Q: The target is a cupin type-2 domain-containing protein: MEDQVWQPLVTVEGLPLTGGEGRFRLLETAESGLAYLIHYPAGVASPTHAHDHDSIVYVLSGRIRGTVDGVEAELEPGASILHPRGVDHHVEALTDSMWVEFKSPLPRRPPIA

The starting binder is an antibody Fv: VH: QVQLQESGPGLVKPSETLSLTCTVSGFLSPLSNYHWVRQAPGKGLEWLGVIDLLERTEYNTPFTSRLTISVDTSKNQFSLKLSSVTAADTAVYYCARLDYKGDYHWGQGTLVTVSS VL: EIVLTQSPDFQSVTPKEKVTITCRASQSVRHWLHWYQQKPDQSPKLLIKHISTLVSGIPSRFSGSGSGTDFTLTINSLEAEDAATYYCQQDDEFPVTFGQGTKLEIK

Predicted structure:
């Protein structure tokens, strides 16, 4: 219940965001994985990080710069990208941006974006 | 703000099963996982295991044959059963919750003595 | 299993002095290294998470540093209430492990 309302997003995998704070909302949880709704104001970015699960980003609004293993792409609404497990990746909001993030398999530690 | 409280018998006979329950204030969260840790008198901290709301568990290697951790979401509780106890299992037992911010929240601990 | 080794095991310290406690991991734990304070008959209290992030409500005289396998807890200007046992913890991989502890006493 409390996990399905907007909550502040200040770290990713224990590492602080830059350019400000985001927010997130838990959408659904299943045995195979979970989904978050993520919001970054313009200029907010994650640090480069990796984790032990796959993440799939699907952009709802705004424009983000995605970096996976040093390869950059800009994503607009309707675009998606895979963050493979074990691979360094980074996300920066070029404008006020919102996306769905799927994580699979279900993370063992409490993950945030 | 979250509070955890251990409960259960403080005295257990050798060869029997140690059984403890941790009651968590509020609701158990899918954004958290739930741990048991113990501390023998005068000794350091020893992690026993963890459970989440999907009942996925991990146990410390020495305990894999004797330890069961379970969760009851309807009661906001998670529990520990440690079978075939000996005097070496005498310790203060703590429950703890790891939340999504990376904060560990601990109960006050409960002493369990294994004695004839 | 990742072994955490703290140094020193024990330290007797004068108030106002700077105290450092080290924690060495048997393999990299990345940034998944945390520090606790435990006073007699109390539960452990999280001081620092993720190497260097001070937990809300913890005095700013506490700080953490390090990377990979070598970590340091620092208490700048020790106060009497800081007499306690200190533990490092890693949760990078299971099993979660703790250092053996460092006991600080006030001279």
């Amino acid at each position: 219940m409390e996990d399905q309302v907007w909550q502040p997003l200040v770290t990713v995998e224990g590492l602080p965001l830059t350019g400000g704070e985001g927010r997130f909302r838990l959408l659904e949880t299943a045995e195979s994985g979970l989904a978050y709704l993520i919001h970054y104001p313009a200029g907010v970015a994650s640090p480069t990080h990796a984790h032990d699960h796959d993440s799939i980003v699907y952009v709802l609004s705004g424009r983000i710069r995605g970096t996976v293993d040093g390869v950059e792409a800009e994503l607009e609404p309707g675009a998606s990208i895979l963050h493979p497990r074990g691979v360094d990746h980074h996300v920066e909001a070029l404008t006020d941006s919102m996306w769905v993030e799927f994580k699979s398999p279900l993370p063992r530690r409490p993950p945030i974006a | 703000q979250v509070q955890l409280q251990e409960s259960g018998p403080g005295l257990v006979k050798p060869s029997e099963t140690l059984s403890l329950t941790c009651t968590v204030s509020g609701f158990l969260s899918p954004l958290s996982n739930y741990h048991w840790v113990r501390q023998a008198p005068g000794k350091g901290l020893e992690w026993l295991g963890v459970i989440d709301l999907l009942e996925r568990t991990e146990y410390n290697t020495p305990f894999t044959s004797r330890l069961t951790i379970s969760v009851d979401t309807s009661k906001n509780q998670f529990s520990l059963k440690l079978s075939s106890v000996t005097a070496a299992d005498t310790a203060v037992y703590y429950c703890a919750r790891l939340d999504y911010k990376g904060d560990y929240h601990w109960g006050q601990g409960t002493l369990v003595t294994v004695s004839s | 299993e990742i072994v955490l080794t703290q140094s020193p095991d024990f330290q007797s310290v004068t108030p106002k002095e700077k105290v450092t406690i080290t924690c060495r991991a048997s393999q990299s734990v990345r940034h998944w290294l945390h520090w606790y304070q435990q006073k007699p008959d109390q539960s452990p209290k999280l001081l620092i998470k993720h190497i260097s992030t001070l937990v809300s409500g913890i005095p700013s005289r506490f700080s953490g540093s390090g990377s990979g396998t070598d970590f340091t807890l620092t208490i700048n200007s020790l106060e009497a209430e800081d007499a306690a046992t200190y533990y490092c913890q890693q949760d990078d991989e299971f099993p979660v492990t703790f250092g053996q502890g460092t006991k600080l006493e006030i001279k």

Where do they meet?

A: The structures are modelled, so every effect on binding is a prediction, not a measurement. Binder residues carry HC (heavy chain) or LC (light chain), numbered sequentially along each chain; unlabelled residues are the target's.

Both chains engage the target's L106 to P110 loop, where HC E58 forms a salt bridge with R108. HC L31 rests against D3 and L26, HC Y100 against the strand residues Q7 and F24, and LC H31 against the E13 to L15 loop.

Q: True or false: HC L31->F, R56->Q, E58->R and Y100->K would boost affinity.

A: False; predicted affinity drops sharply. No reliable pose emerges, so the new contacts are unknown. Reversing the charge of HC E58 probably turns attraction to R108 into repulsion, though no change is tested alone.

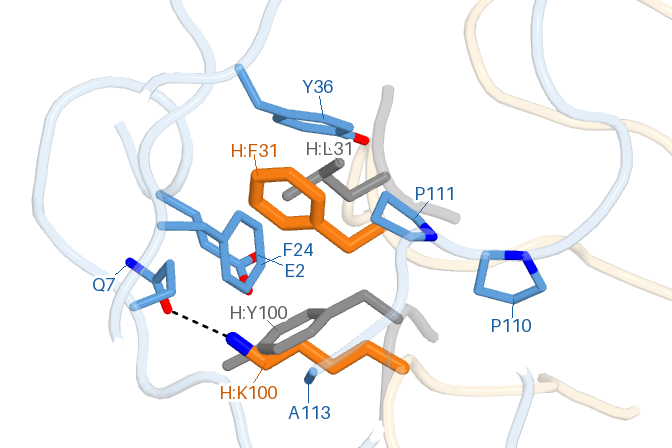
HC L31->F and Y100->K near Q7, F24 and P110, with old side chains gray, new ones orange and target residues blue. Each close-up shows one of several predicted models, with close polar atoms joined by dashes; only those that persist from model to model count as bonds in the text.

Q: Evaluate HC R56->T and Y100->L with LC H31->A and D91->G: better, worse or equivalent?

A: A much worse predicted binder, with no dependable placement. Leucine cannot reproduce HC Y100's hydrogen bond to Q7, and alanine offers little to replace LC H31's packing along E13 to L15.

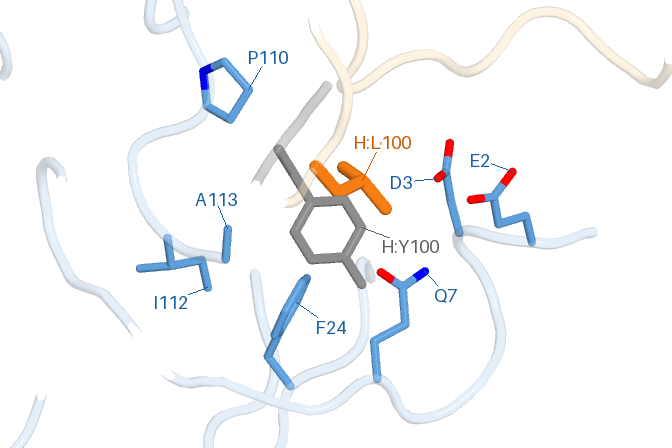
HC Y100->L near Q7, F24 and P110.

Q: Would HC L31->D and E58->L with LC D91->E and D92->R be preferred over the reference, our best design so far?

A: No, the reference is predicted to bind far better. The pose is unresolved, but charge may matter: HC D31 puts an acid where leucine met D3 and L26, HC L58 cannot pair with R108, and LC R92 adds positive charge near R109.

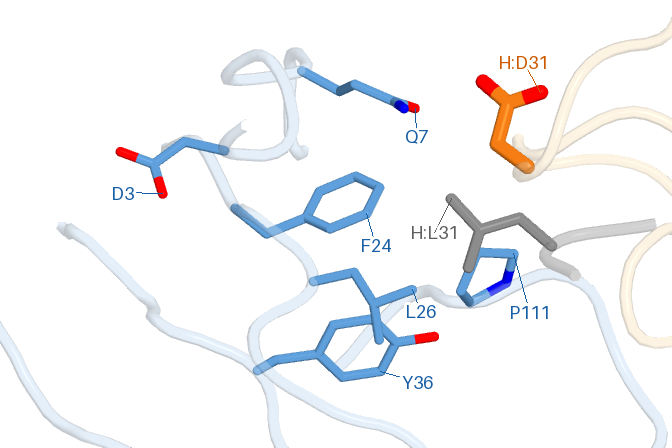
HC L31->D near D3, F24 and L26.

Q: Is binding enhanced by HC R56->K, E58->D and Y100->D with LC D91->F?

A: No, predicted binding is greatly diminished, and the model cannot place the binder reliably. The first two changes preserve charge. Aspartate, however, seems a poor substitute for HC Y100's ring against F24.

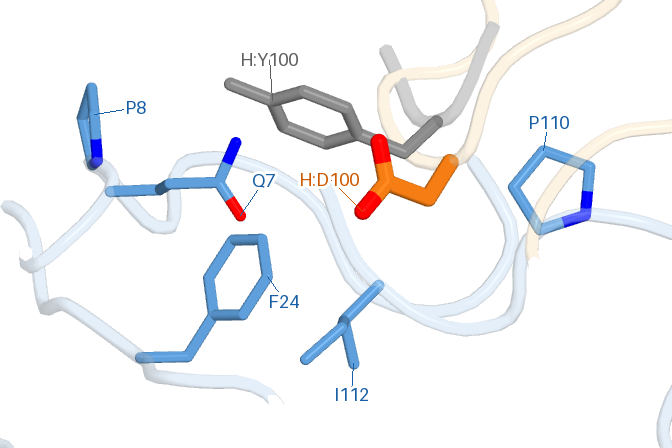
HC Y100->D near Q7, P8 and F24.

Q: Would HC L31->Y and Y100->D with LC H50->D and D92->S outcompete the reference?

A: No, it is expected to lose badly. The HC Y100 ring disappears again, as does the LC H50 ring that lay against G14. Without a trustworthy pose, the cause stays open.

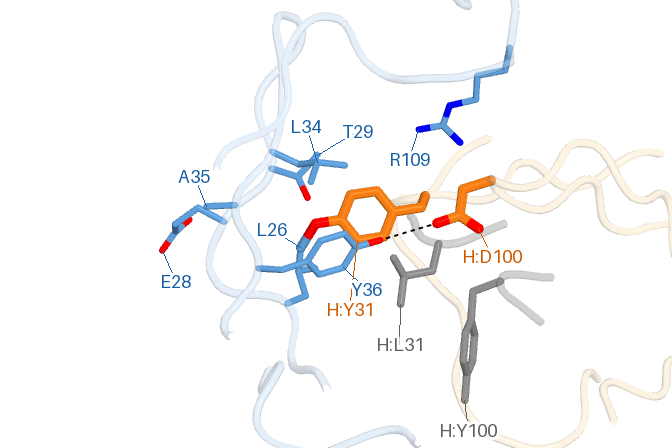
HC L31->Y and Y100->D, shown with L26, L34 and Y36.

Q: True or false: HC L53->F, E55->R and Y100->W would raise affinity.

A: False; computed affinity goes down. HC F53 reaches L34, R109 and P110, where leucine had no lasting contact, while HC position 55 remains unengaged. But the binder shifts: HC W100 meets P8 and V10 instead of Q7 and F24, and HC R56 and HC T57 let go of R108.

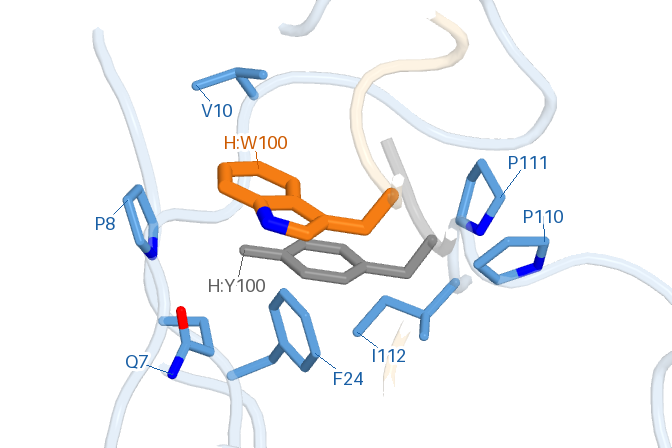
HC Y100->W near Q7, P8, V10 and F24.

Q: How do HC S32->Y and L54->G with LC H31->N and F94->Y rate: better, worse or equivalent?

A: About equivalent in the predictions, so the reference stays. LC N31 keeps the hydrogen bond to E13's backbone and adds one to G14's, and LC Y94 settles against R108. HC Y32 only grazes the target. Losing HC L54's contact with L106 and HC T57's bond to R108 may offset the gains.

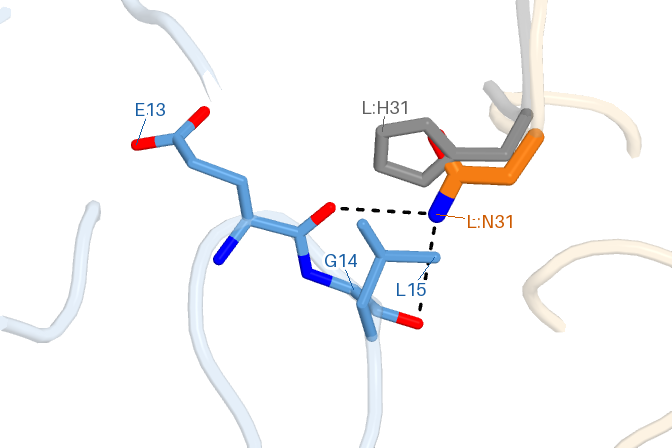
LC H31->N beside E13, G14 and L15.

Q: Would HC P30->T, R56->M and D99->A be preferred over the reference?

A: No, the predictions strongly favor the reference and give this variant no settled pose. HC P30 and HC D99 were marginal contacts, whereas HC R56 hydrogen-bonded to the backbone of L106 and P107. Methionine's side chain cannot do that, though altered binder loop shapes could also matter.

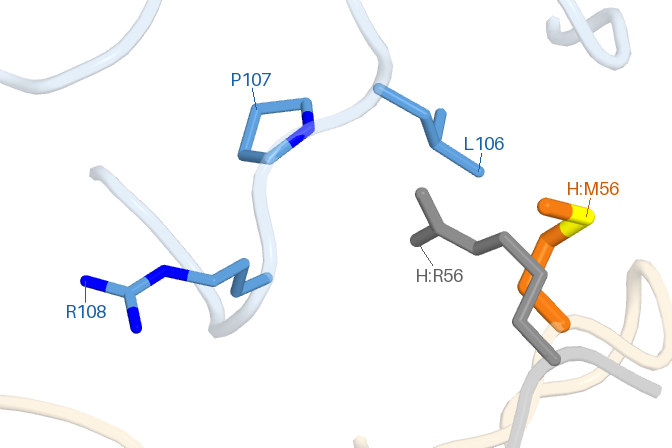
HC R56->M near L106, P107 and R108.

Q: Do HC P30->R, D52->L and E55->R enhance binding?

A: Yes, predicted binding is greatly enhanced, and this becomes the reference. Where proline only brushed the target, HC R30 makes a salt bridge and a backbone hydrogen bond with D3 and lies against Q4, L26 and T29. Two previously unengaged positions join in: HC L52 meets R108, and HC R55 meets A30 and L106. The broader contact apparently outweighs HC R56's lost hydrogen bonds.

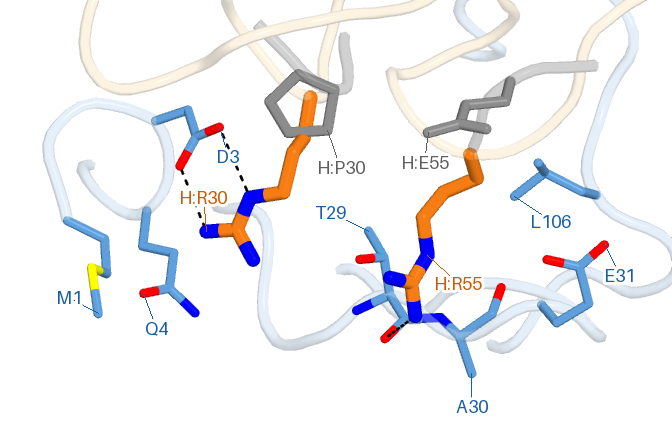
HC P30->R and E55->R near D3, T29, A30 and L106.

Q: Would HC R30->S, L52->I and L53->Y with LC F94->Y outcompete this reference?

A: No, it is predicted to lose. The tyrosines add hydrogen bonds to the backbone of P107 and R108. However, HC S30 gives up arginine's packing and salt bridge while still bonding to D3, HC I52 loosens from R108, and HC N33 and HC L98 leave P110.

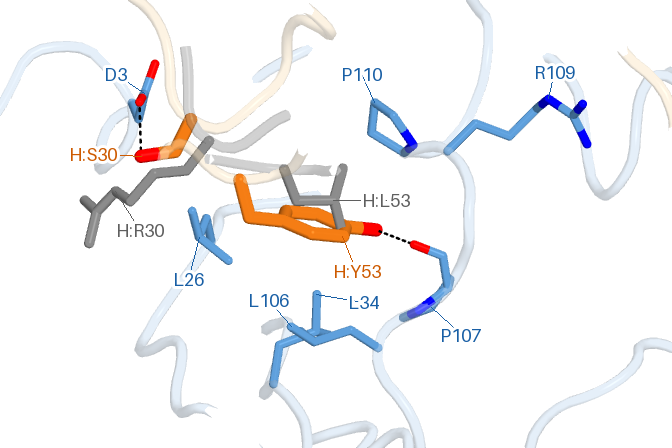
HC L53->Y and R30->S near D3, L34 and P107.

Q: True or false: HC L53->F, R56->K, Y100->W and K101->R would boost affinity.

A: True, modelled affinity rises, and all four carry forward. HC F53 extends leucine's contacts with L34 and L106 to T29, P107, R109 and P110, a largely nonpolar surface that should suit a ring. HC K56 gains E31. HC W100 trades Q7 and F24 for P8 and a backbone bond with A113, while HC R101 stays peripheral. Both aromatic changes appeared in an earlier losing trial, so context seems to matter.

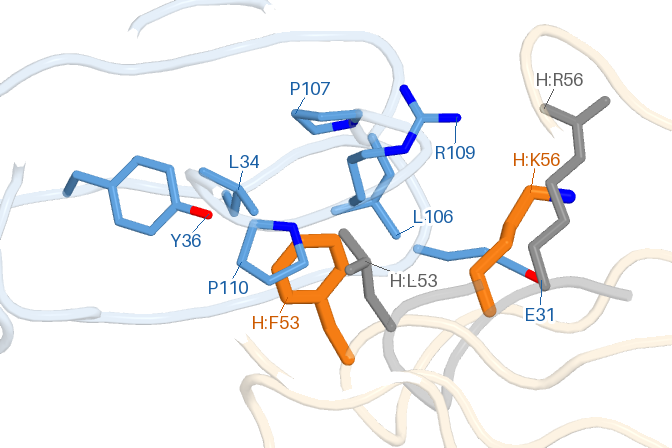
HC L53->F and R56->K near E31, L34, L106 and P110.

Q: Evaluate HC S29->N and R55->H with LC H31->E: better, worse or equivalent?

A: A worse binder, by prediction. HC N29 gains a hydrogen bond to E2, but the shorter HC H55 loses T29 and keeps only A30. LC E31 slips from G14, perhaps repelled by E13.

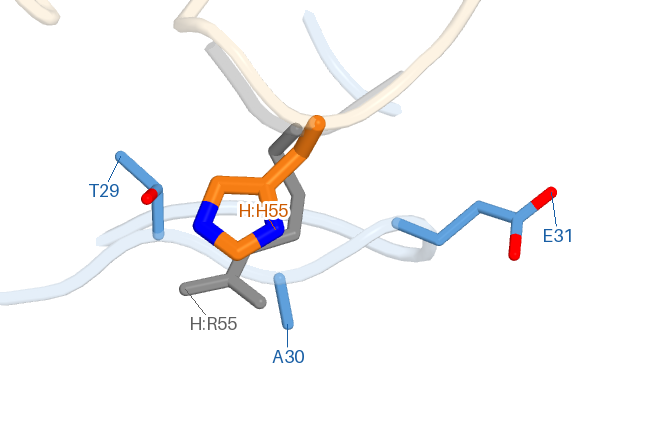
HC R55->H beside T29, A30 and E31.

Q: Would HC R30->G and S32->N with LC H31->N and E93->G be preferred over the reference?

A: Yes, it is predicted to bind better and becomes the reference. HC G30 keeps the backbone bond to D3, suggesting arginine's salt bridge is dispensable. LC N31 exchanges G14 packing for a hydrogen bond to E13's backbone. HC N32 and LC G93 make little or no contact, but elsewhere HC F27 gains D3, and HC L98 gains R109 and P110. No single change can take the credit.

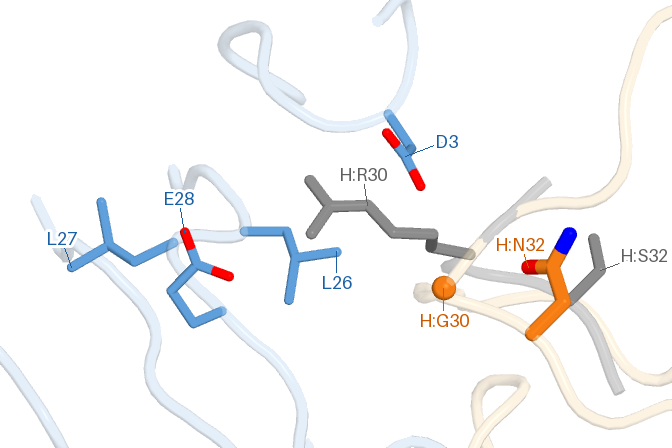
HC R30->G and S32->N near D3 and L26.

Q: Is binding enhanced by HC G30->S, L52->I and F53->Y with LC F94->Y?

A: No, computed binding is sharply diminished. The tyrosines retain their packing and add hydrogen bonds to the P107 to R109 backbone, HC S30 bonds to D3, and HC I52 still meets R108. Some neighboring contacts go, including HC K56's with E31, but the contacts do not explain so large a drop.

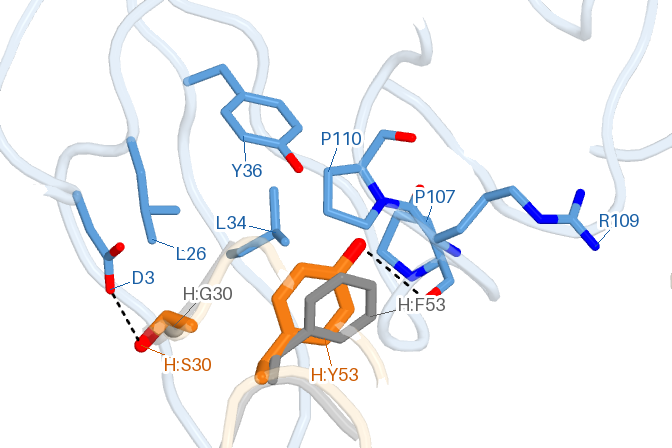
HC F53->Y and G30->S near D3, L34, P107 and R109.

Q: Would HC F27->M and W100->M with LC W32->D and F94->W outcompete the reference?

A: No, it is expected to lose. HC M27 moves from E2 and D3 to M1, and HC M100 loses P8 and I112 while gaining P110. LC W94 stays on R108. LC D32 swaps packing against E13 and R109 for salt bridges with R108 and R109, which may not repay the lost aromatic surface.

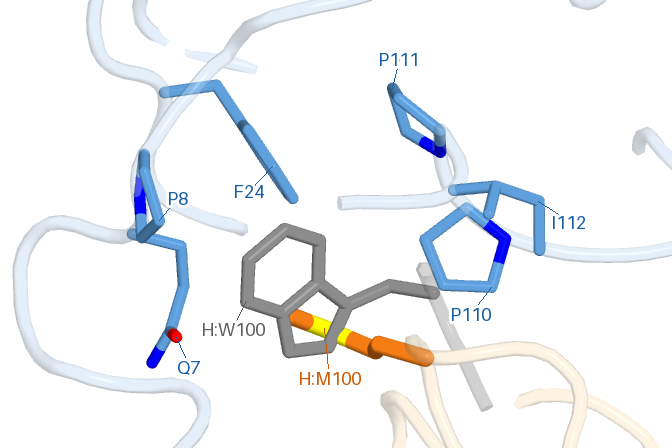
HC W100->M near Q7, P8, F24 and I112.

Q: True or false: HC L52->D, F53->P, R55->Q and W100->Y would raise affinity.

A: False; predicted affinity falls steeply, leaving no credible pose. Proline removes the ring that lay against L34 and L106 and may distort the binder's loop. HC L52's packing with R108 and HC R55's bonds to T29 are also at risk.

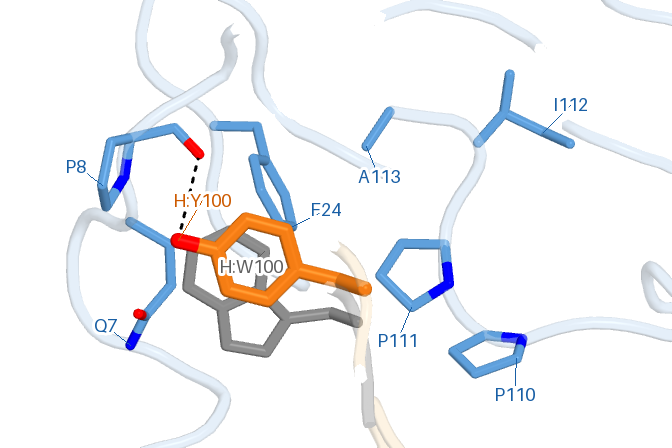
HC W100->Y near Q7, F24 and A113.

Q: Evaluate HC L98->G and R101->N with LC W32->Y and G93->V: better, worse or equivalent?

A: A far worse predicted binder. LC Y32 keeps tryptophan's partners and adds hydrogen bonds to E13, while HC N101 and LC V93 remain at the fringe. HC G98 gives up leucine's packing against R109 and P110, possibly leaving a costly gap.

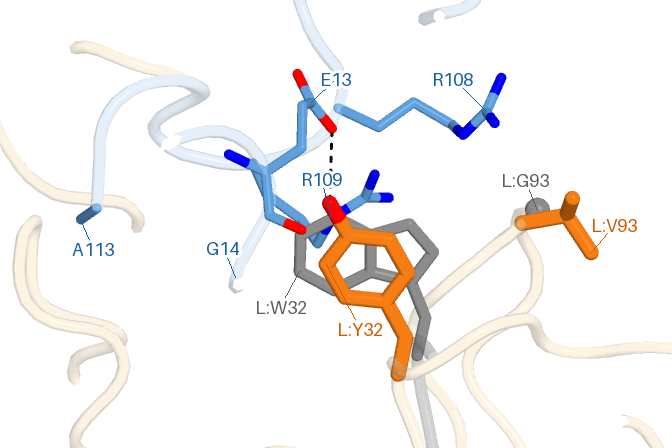
LC W32->Y and G93->V near E13, R108 and R109.

Q: Which design is best overall?

A: The one carrying HC P30->G, S32->N, D52->L, L53->F, E55->R, R56->K, Y100->W and K101->R with LC H31->N and E93->G. Its interface is confidently modelled, and it is predicted to bind far better than the start.

Its sequence is: VH: QVQLQESGPGLVKPSETLSLTCTVSGFLSGLNNYHWVRQAPGKGLEWLGVILFLRKTEYNTPFTSRLTISVDTSKNQFSLKLSSVTAADTAVYYCARLDWRGDYHWGQGTLVTVSS VL: EIVLTQSPDFQSVTPKEKVTITCRASQSVRNWLHWYQQKPDQSPKLLIKHISTLVSGIPSRFSGSGSGTDFTLTINSLEAEDAATYYCQQDDGFPVTFGQGTKLEIK

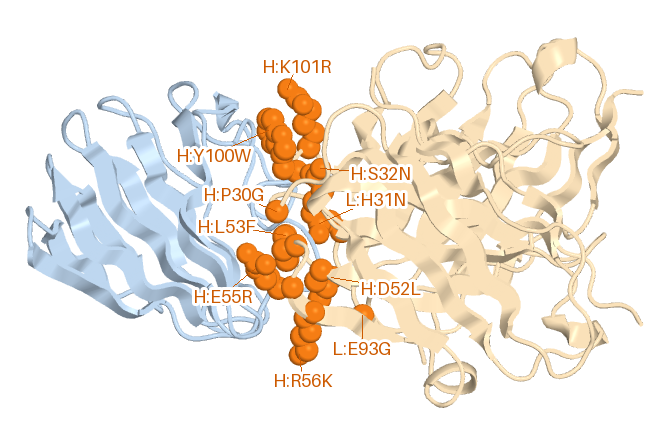
The final complex, with the target pale blue, the binder pale orange and side chains that differ from the start as orange spheres.

Q: What does this target want from a binder?

A: The predictions favor nonpolar packing around the L106 to P110 loop, supplied by HC L52, HC F53, HC L98, LC W32 and LC F94. HC N33, LC D91 and LC D92 add hydrogen bonds there. They also favor a large aromatic at HC 100 against Q7, P8 and F24, with HC L31 covering F24 and L26.

Around the edges, they favor long basic side chains at HC 55 and 56 for T29 to E31, a backbone bond from HC 30 to D3, and a neutral hydrogen-bonding residue at LC 31.

Because changes came in groups, the cautions are tentative. The predictions disfavor acids at HC 31, HC 100 and LC 31, glycine at HC 98, and trading aromatic packing for salt bridges. Both trials pairing tyrosines at HC 53 and LC 94 lose despite extra hydrogen bonds, so added polar contacts alone do not ensure stronger predicted binding.